Scientist: The target is a DUF1963 domain-containing protein: MPMGHTVAFPLLRTTDLDAIFSLANRILALSVPDPRGGTEIWAEVSSRAELRRLLEAVPEAEVGEGYKEDAATSGDSPLPFGPGLLFMELPDPERALNAARAALGVHDRLEVYWDAFCWPEVPDLGLEWTWKYARLQVSLHHNGTDFGSPWTEDHTLFVHVGKEERAVWVAAQVGAEIIGEYTIC

The starting design is a 68-residue minibinder: MSLFLDIAARIAKGLGVPVPKFAKDLRQLWKDAMRERPELGLTKKQFAILAEEAFKEGKFEEFIKKYQ

Here is the predicted structure of the unmutated complex.
Amino acid sequence: MPMGHTVAFPLLRTTDLDAIFSLANRILALSVPDPRGGTEIWAEVSSRAELRRLLEAVPEAEVGEGYKEDAATSGDSPLPFGPGLLFMELPDPERALNAARAALGVHDRLEVYWDAFCWPEVPDLGLEWTWKYARLQVSLHHNGTDFGSPWTEDHTLFVHVGKEERAVWVAAQVGAEIIGEYTIC
Amino acid sequence: MSLFLDIAARIAKGLGVPVPKFAKDLRQLWKDAMRERPELGLTKKQFAILAEEAFKEGKFEEFIKKYQ
């Protein structure tokens, strides 16, 4: 059921965790802050043990009450949602690298999202200031925009935009290039 | 703490769609709606509650159109 979408353009693929978060921070520096968004780490979990390890690794994250209850229950039974999604909301964007590094110590693939920002106006290109389609994503150990892609050694940074020319502009500002096909998200 | 995520998961499961994409889409719908119509003043949690009420009443498509 479609509700809206972004177009995601890959700007960097690397095994270097510090480099990809450094690029993410440089992109965020181009932006205008928006307090209505957040910073989030997403993981697929299939067992209570996986859930518990992630919550222990990132104790500062806010998570759903159902996940807290499941983690507190002893044993390693399957989660009630089947292969479930854990969504860890961080208190601020600066914690993303350290939280991701901690989570990768106990889990195989993650996604990091920032959407507490708006894309700035770029008058020379006729691009208006916008809060729509403003999302930054790092896929850790996979090259897709969702967990449908297989595990990889490298990570990929995506900028989510409404128009390709904005992605080109963002890349130019941070010394990057669009490195692959876009994805409709 | 995160009532939004619990609600999104329940709706997604009921609709038979992937939870990650649905949760992202629902959150984006809320964000866009509140920016476009700030007078609505709905928090993320309040929005999720309304979404689940609409889902339980069989009016989820109507809910989405209301906030697009």

How does it sit?

Colleague: All structures and binding outcomes here are computed predictions, with nothing measured experimentally. The binder's second helix lies across the target's strands, meeting Trp42, Tyr113 and several acidic side chains. Its first helix rests near target Val63 and Phe87, and its fourth against target Met1 and Met3.

Scientist: What happens with K13N and R27H?

Colleague: Predicted affinity increases greatly, and this becomes the working design. Binder Arg27 forms salt bridges with target Glu40 and Asp115, whereas His27 hydrogen-bonds to Glu40 and lies against target Trp42 and Phe87. Those rings may prefer a largely neutral neighbour. Binder position 13 also loses its hydrogen bond to the target's Pro80 backbone, so neither replacement gets sole credit.

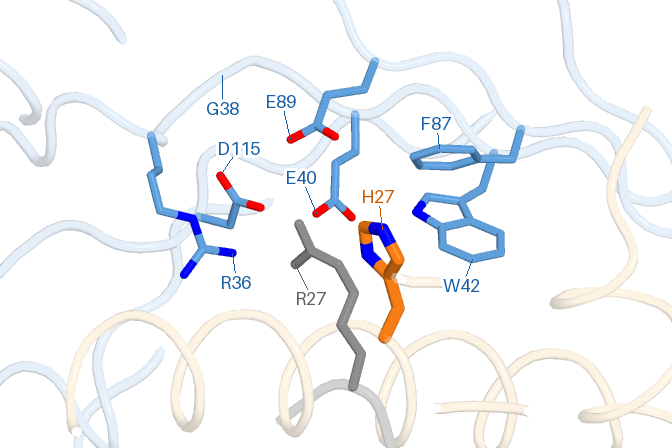
R27H beside target Glu40, Trp42 and Phe87, with the old side chain gray, the new one orange and target residues blue. The close-ups each come from a single predicted structure, whose polar contacts are dashed; the text goes by what most predictions agree on, which may be fewer bonds.

Scientist: And M34Y with R35Y?

Colleague: That scores below the working design. Binder Tyr34 reaches target Arg36, where methionine has no lasting contact, but Tyr35 trades the salt bridge to target Asp34 for a hydrogen bond. The binder also shifts, so the lost charge is only one possible cause.

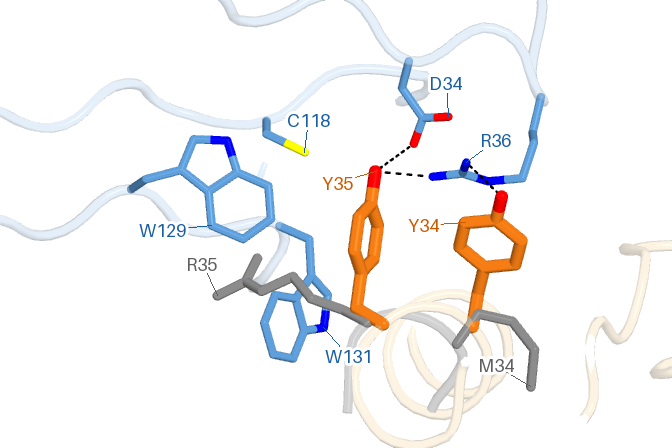
R35Y and M34Y near target Asp34, Arg36 and Trp131, with the old binder overlaid on the new pose.

Scientist: How about E36Y and Q68M?

Colleague: Predicted affinity is about level, and neither is kept. Binder position 36 touches target Trp131 either way. Binder Met68 only grazes the target, losing glutamine's hydrogen bond to the target's Met3 backbone.

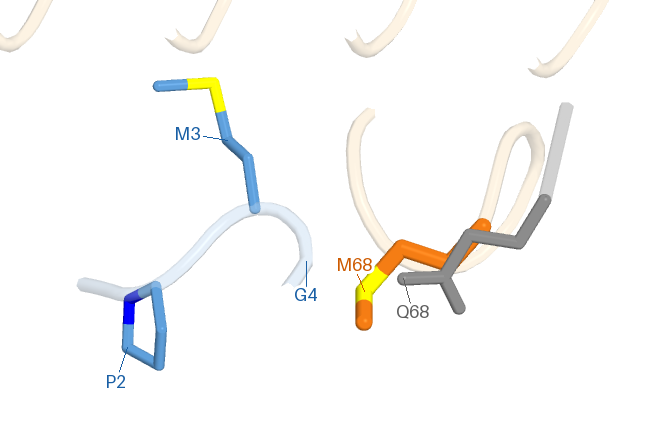
Q68M beside target Pro2, Met3 and Gly4.

Scientist: What do D25Q and K31E do?

Colleague: Predicted affinity decreases sharply. Binder Lys31 forms salt bridges with target Glu40, Glu89 and Asp115, and glutamate puts a negative charge into that same cluster. Repulsion is the likely cost, since binder position 25 still touches target Met3.

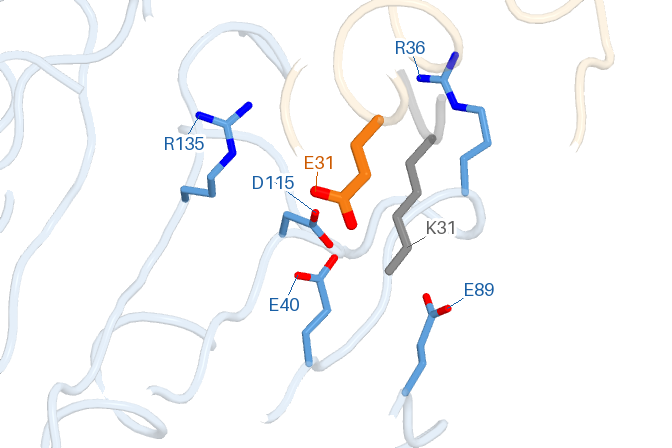
K31E among target Glu40, Glu89 and Asp115.

Scientist: Suppose R35Y comes with Q68Y?

Colleague: This step scores far below the working design. Binder position 35 again loses its salt bridge to target Asp34. Binder Tyr68 hydrogen-bonds to target Tyr133 instead of the Met3 backbone. Both Tyr35 variants fall behind, suggesting that arginine suits this loop.

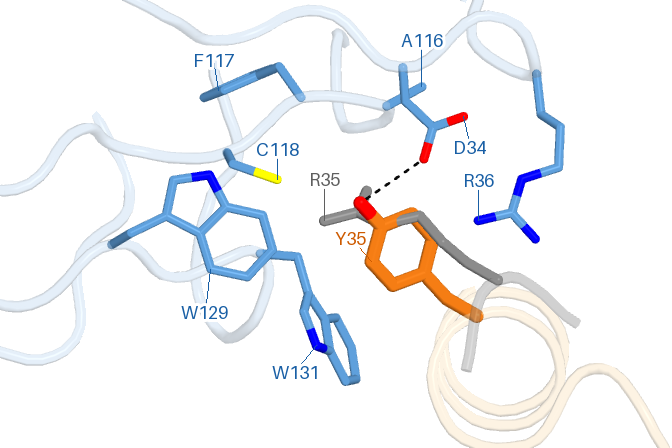
R35Y near target Asp34, Arg36 and Trp131.

Scientist: What about P20M and H27W?

Colleague: They score about the same, so the working design stays. Binder Met20 adds target Trp42, Glu44 and Phe147 to proline's contact with Leu85. Binder Trp27 keeps histidine's aromatic neighbours and its hydrogen bond to target Glu40. Losses elsewhere, including binder Lys31's bridge to target Glu89, may offset the added packing.

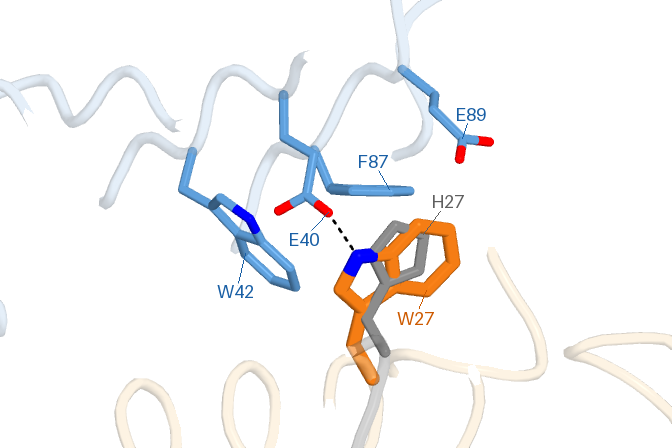
H27W beside target Glu40, Trp42, Phe87 and Glu89.

Scientist: And F22E with I64Y?

Colleague: There is a large decrease in predicted affinity. Binder Phe22 and Ile64 both rest on target Met3, while the variant cannot be placed reliably. A charge and a bulkier polar ring plausibly disrupt that hydrophobic patch.

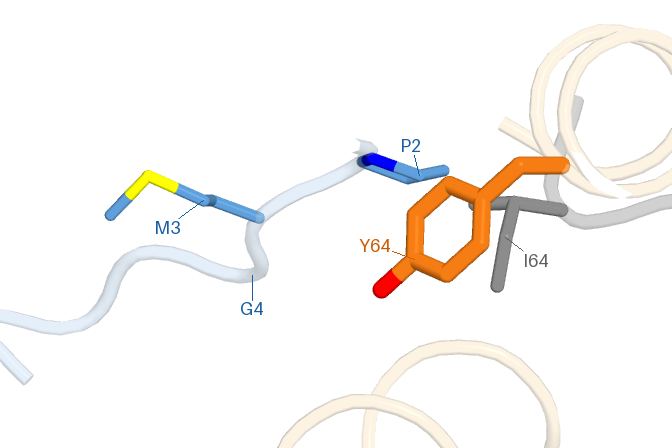
I64Y near target Pro2, Met3 and Gly4.

Scientist: How do L5Y and Q68S fare?

Colleague: They score below the working design. Binder Leu5 nestles among target Trp42, Glu62, Val63 and Leu85; tyrosine keeps only Trp42 of these and adds Phe87. Binder Ser68 seems too short for glutamine's hydrogen bond to the target backbone. Either loss could matter.

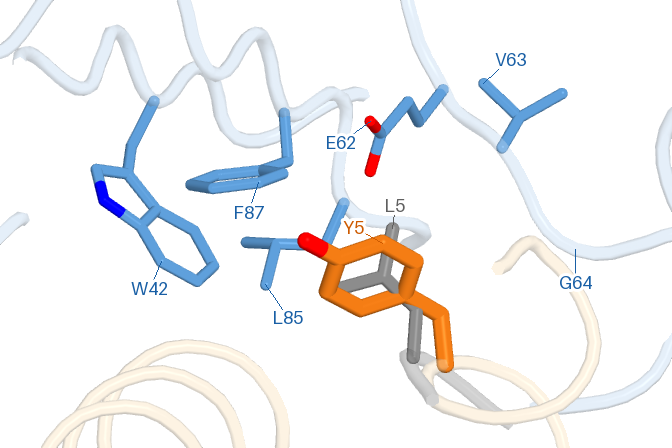
L5Y among target Trp42, Val63, Leu85 and Phe87.

Scientist: What follows from L5P and K44R?

Colleague: Predicted affinity decreases. Binder Pro5 meets target Tyr67 in place of leucine's partners, and proline may distort the first helix. Binder Arg44 touches target Phe87 but lacks lysine's salt bridge to target Glu62.

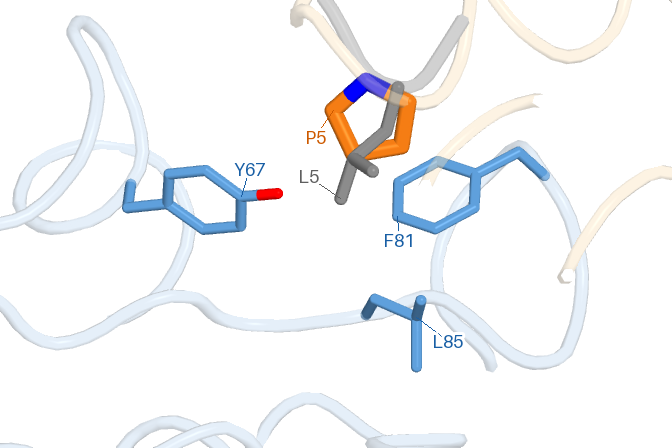
L5P near target Tyr67, Phe81 and Leu85, with the old binder overlaid on the new pose.

Scientist: And L26K with K31L?

Colleague: The pair scores far below the working design, with no dependable placement on the target. Presumably lysine is a poor substitute for binder Leu26 against target Met3, while leucine cannot supply binder Lys31's salt bridges to the acidic cluster.

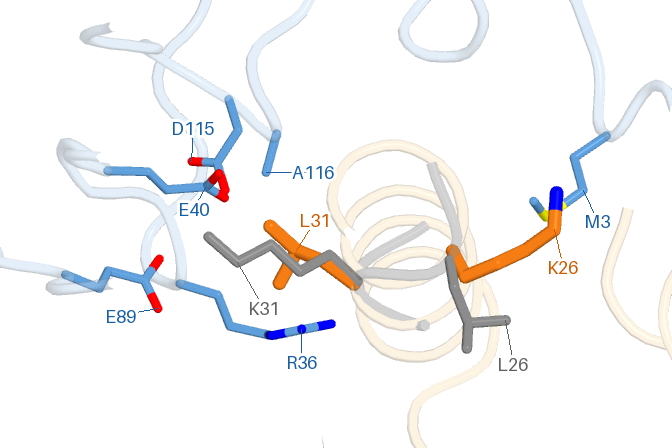
K31L and L26K near target Met3, Glu40, Glu89 and Asp115, with the variant overlaid on the earlier pose.

Scientist: What do M1S and Q28H give?

Colleague: Predicted affinity increases, and both enter the working design. Binder His28 keeps glutamine's contact with target Arg135, adding a hydrogen bond to target Glu40 and packing against Tyr113. A polar ring may suit that mixed surface, though its effect is not isolated. Binder Ser1 retains methionine's contact with target Glu65 but loses Lys68.

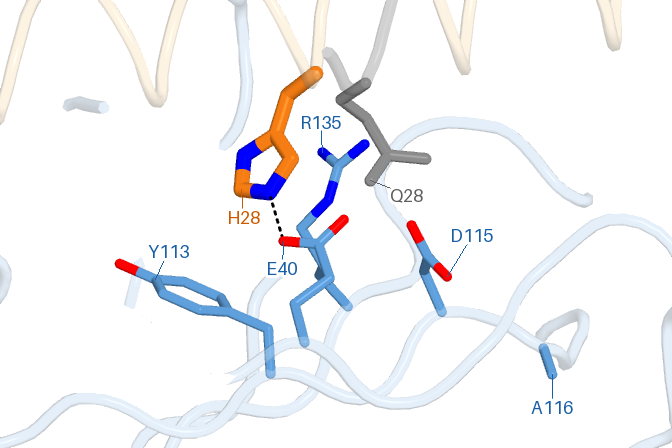
Q28H beside target Glu40, Tyr113 and Arg135.

Scientist: Then S1H and D25F?

Colleague: That step scores below the working design. Binder positions 1 and 25 keep their respective target partners, Glu65 and Met3, so their own contacts explain little. Binder Leu26 and Ile64 do lose target Met3, perhaps crowded out by phenylalanine.

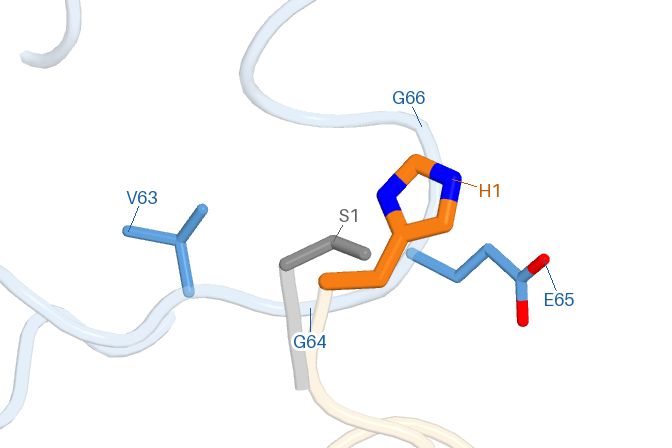
S1H near target Gly64, Glu65 and Gly66.

Scientist: How about L5R with D6E?

Colleague: Predicted affinity is essentially unchanged, and neither is carried forward. Binder Arg5 leaves leucine's site to hydrogen-bond with target Tyr67 and the Glu65 backbone, and forms a salt bridge with target Asp70. Binder position 6 moves from target Gly64 and Glu65 to Phe81. Gains and losses appear to balance.

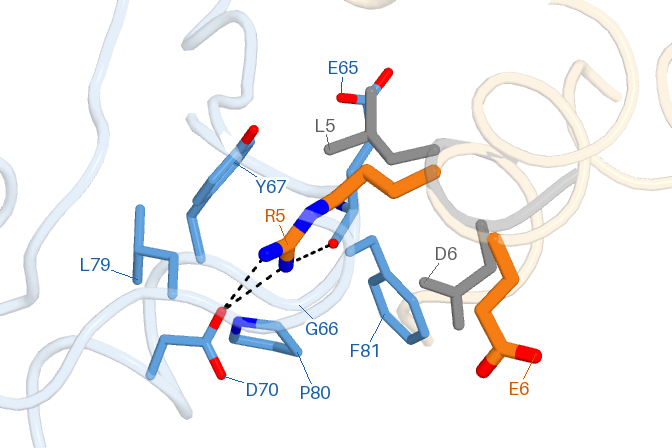
L5R and D6E near target Glu65, Tyr67, Asp70 and Phe81, with the old binder overlaid on the new pose.

Scientist: And S1T with I64M?

Colleague: They score about even with the working design, which stays. Binder Thr1 adds a hydrogen bond to target Glu65 and touches Lys68, with no evident benefit. Binder Met64 covers target Met1 and Met3 just as isoleucine does.

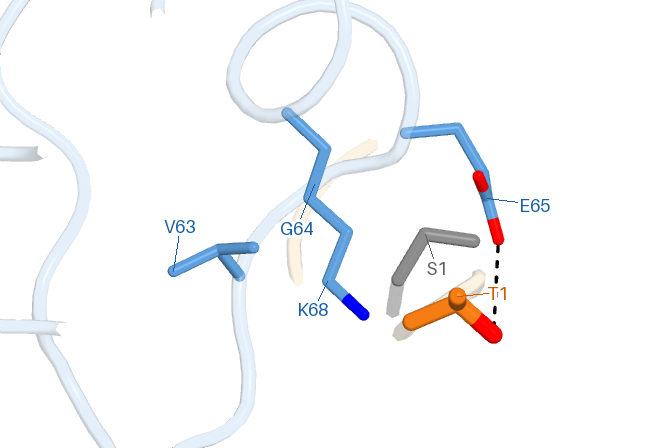
S1T beside target Glu65 and Lys68.

Scientist: What happens with P20S and H27L?

Colleague: This scores above the working design and takes its place. Binder Ser20 keeps proline's contacts with target Glu44 and Leu85 and adds a hydrogen bond to Glu44. Binder Leu27 gives up the hydrogen bond to target Glu40 but stays against Trp42 and Phe87, whose rings suit a nonpolar side chain. Binder Leu5 and Ala23 also regain target Trp42. Either replacement may be responsible.

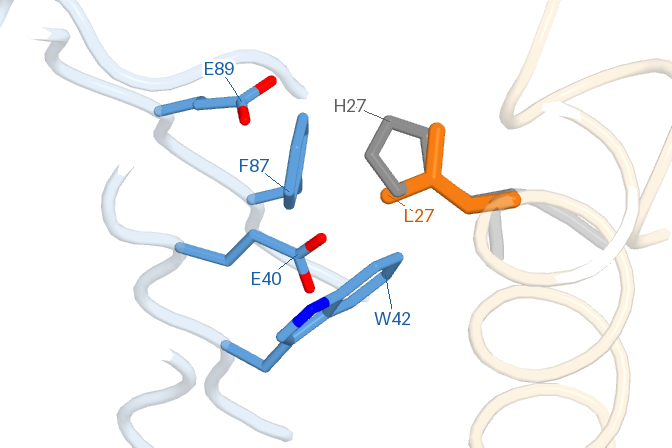
H27L beside target Glu40, Trp42 and Phe87.

Scientist: And L27K with E36K?

Colleague: Predicted affinity decreases. Binder Lys27 keeps leucine's aromatic neighbours and even adds salt bridges to target Glu40 and Glu89, but burying a charge there may cost more than they repay. Binder position 36, moving from a faint contact with target Lys132 onto Trp131, could also contribute.

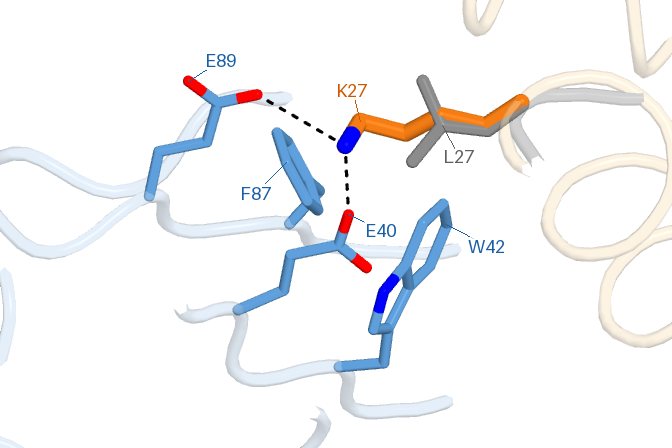
L27K among target Glu40, Trp42, Phe87 and Glu89.

Scientist: Which design ranks highest overall?

Colleague: The one carrying M1S, K13N, P20S, R27L and Q28H, with predicted affinity far above the start: SSLFLDIAARIANGLGVPVSKFAKDLLHLWKDAMRERPELGLTKKQFAILAEEAFKEGKFEEFIKKYQ

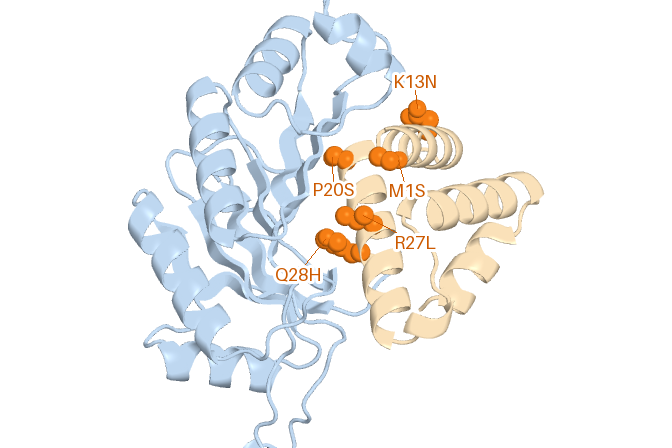
The final complex, with the target pale blue, the binder pale orange and side chains that differ from the start as orange spheres.

Scientist: So what does this target want from a binder?

Colleague: The replacements come in pairs, so individual preferences are inferred. The predictions favor a second helix with carefully placed positive charges: Lys31 at target Glu40, Glu89 and Asp115, Arg35 at target Asp34, and Lys24, never varied, at target Glu111. They also favor an uncharged residue at binder position 27 against target Trp42 and Phe87, a polar ring at 28, and a small hydrogen-bonding side chain at 20. Hydrophobic binder residues at 22, 26 and 64 surround target Met3, and leucine fits binder position 5.

The things to avoid in the binder are losing the positive charge at 31 or 35, putting tyrosine or proline at 5, and placing charge at 22, 26 or 27, even where a salt bridge is available.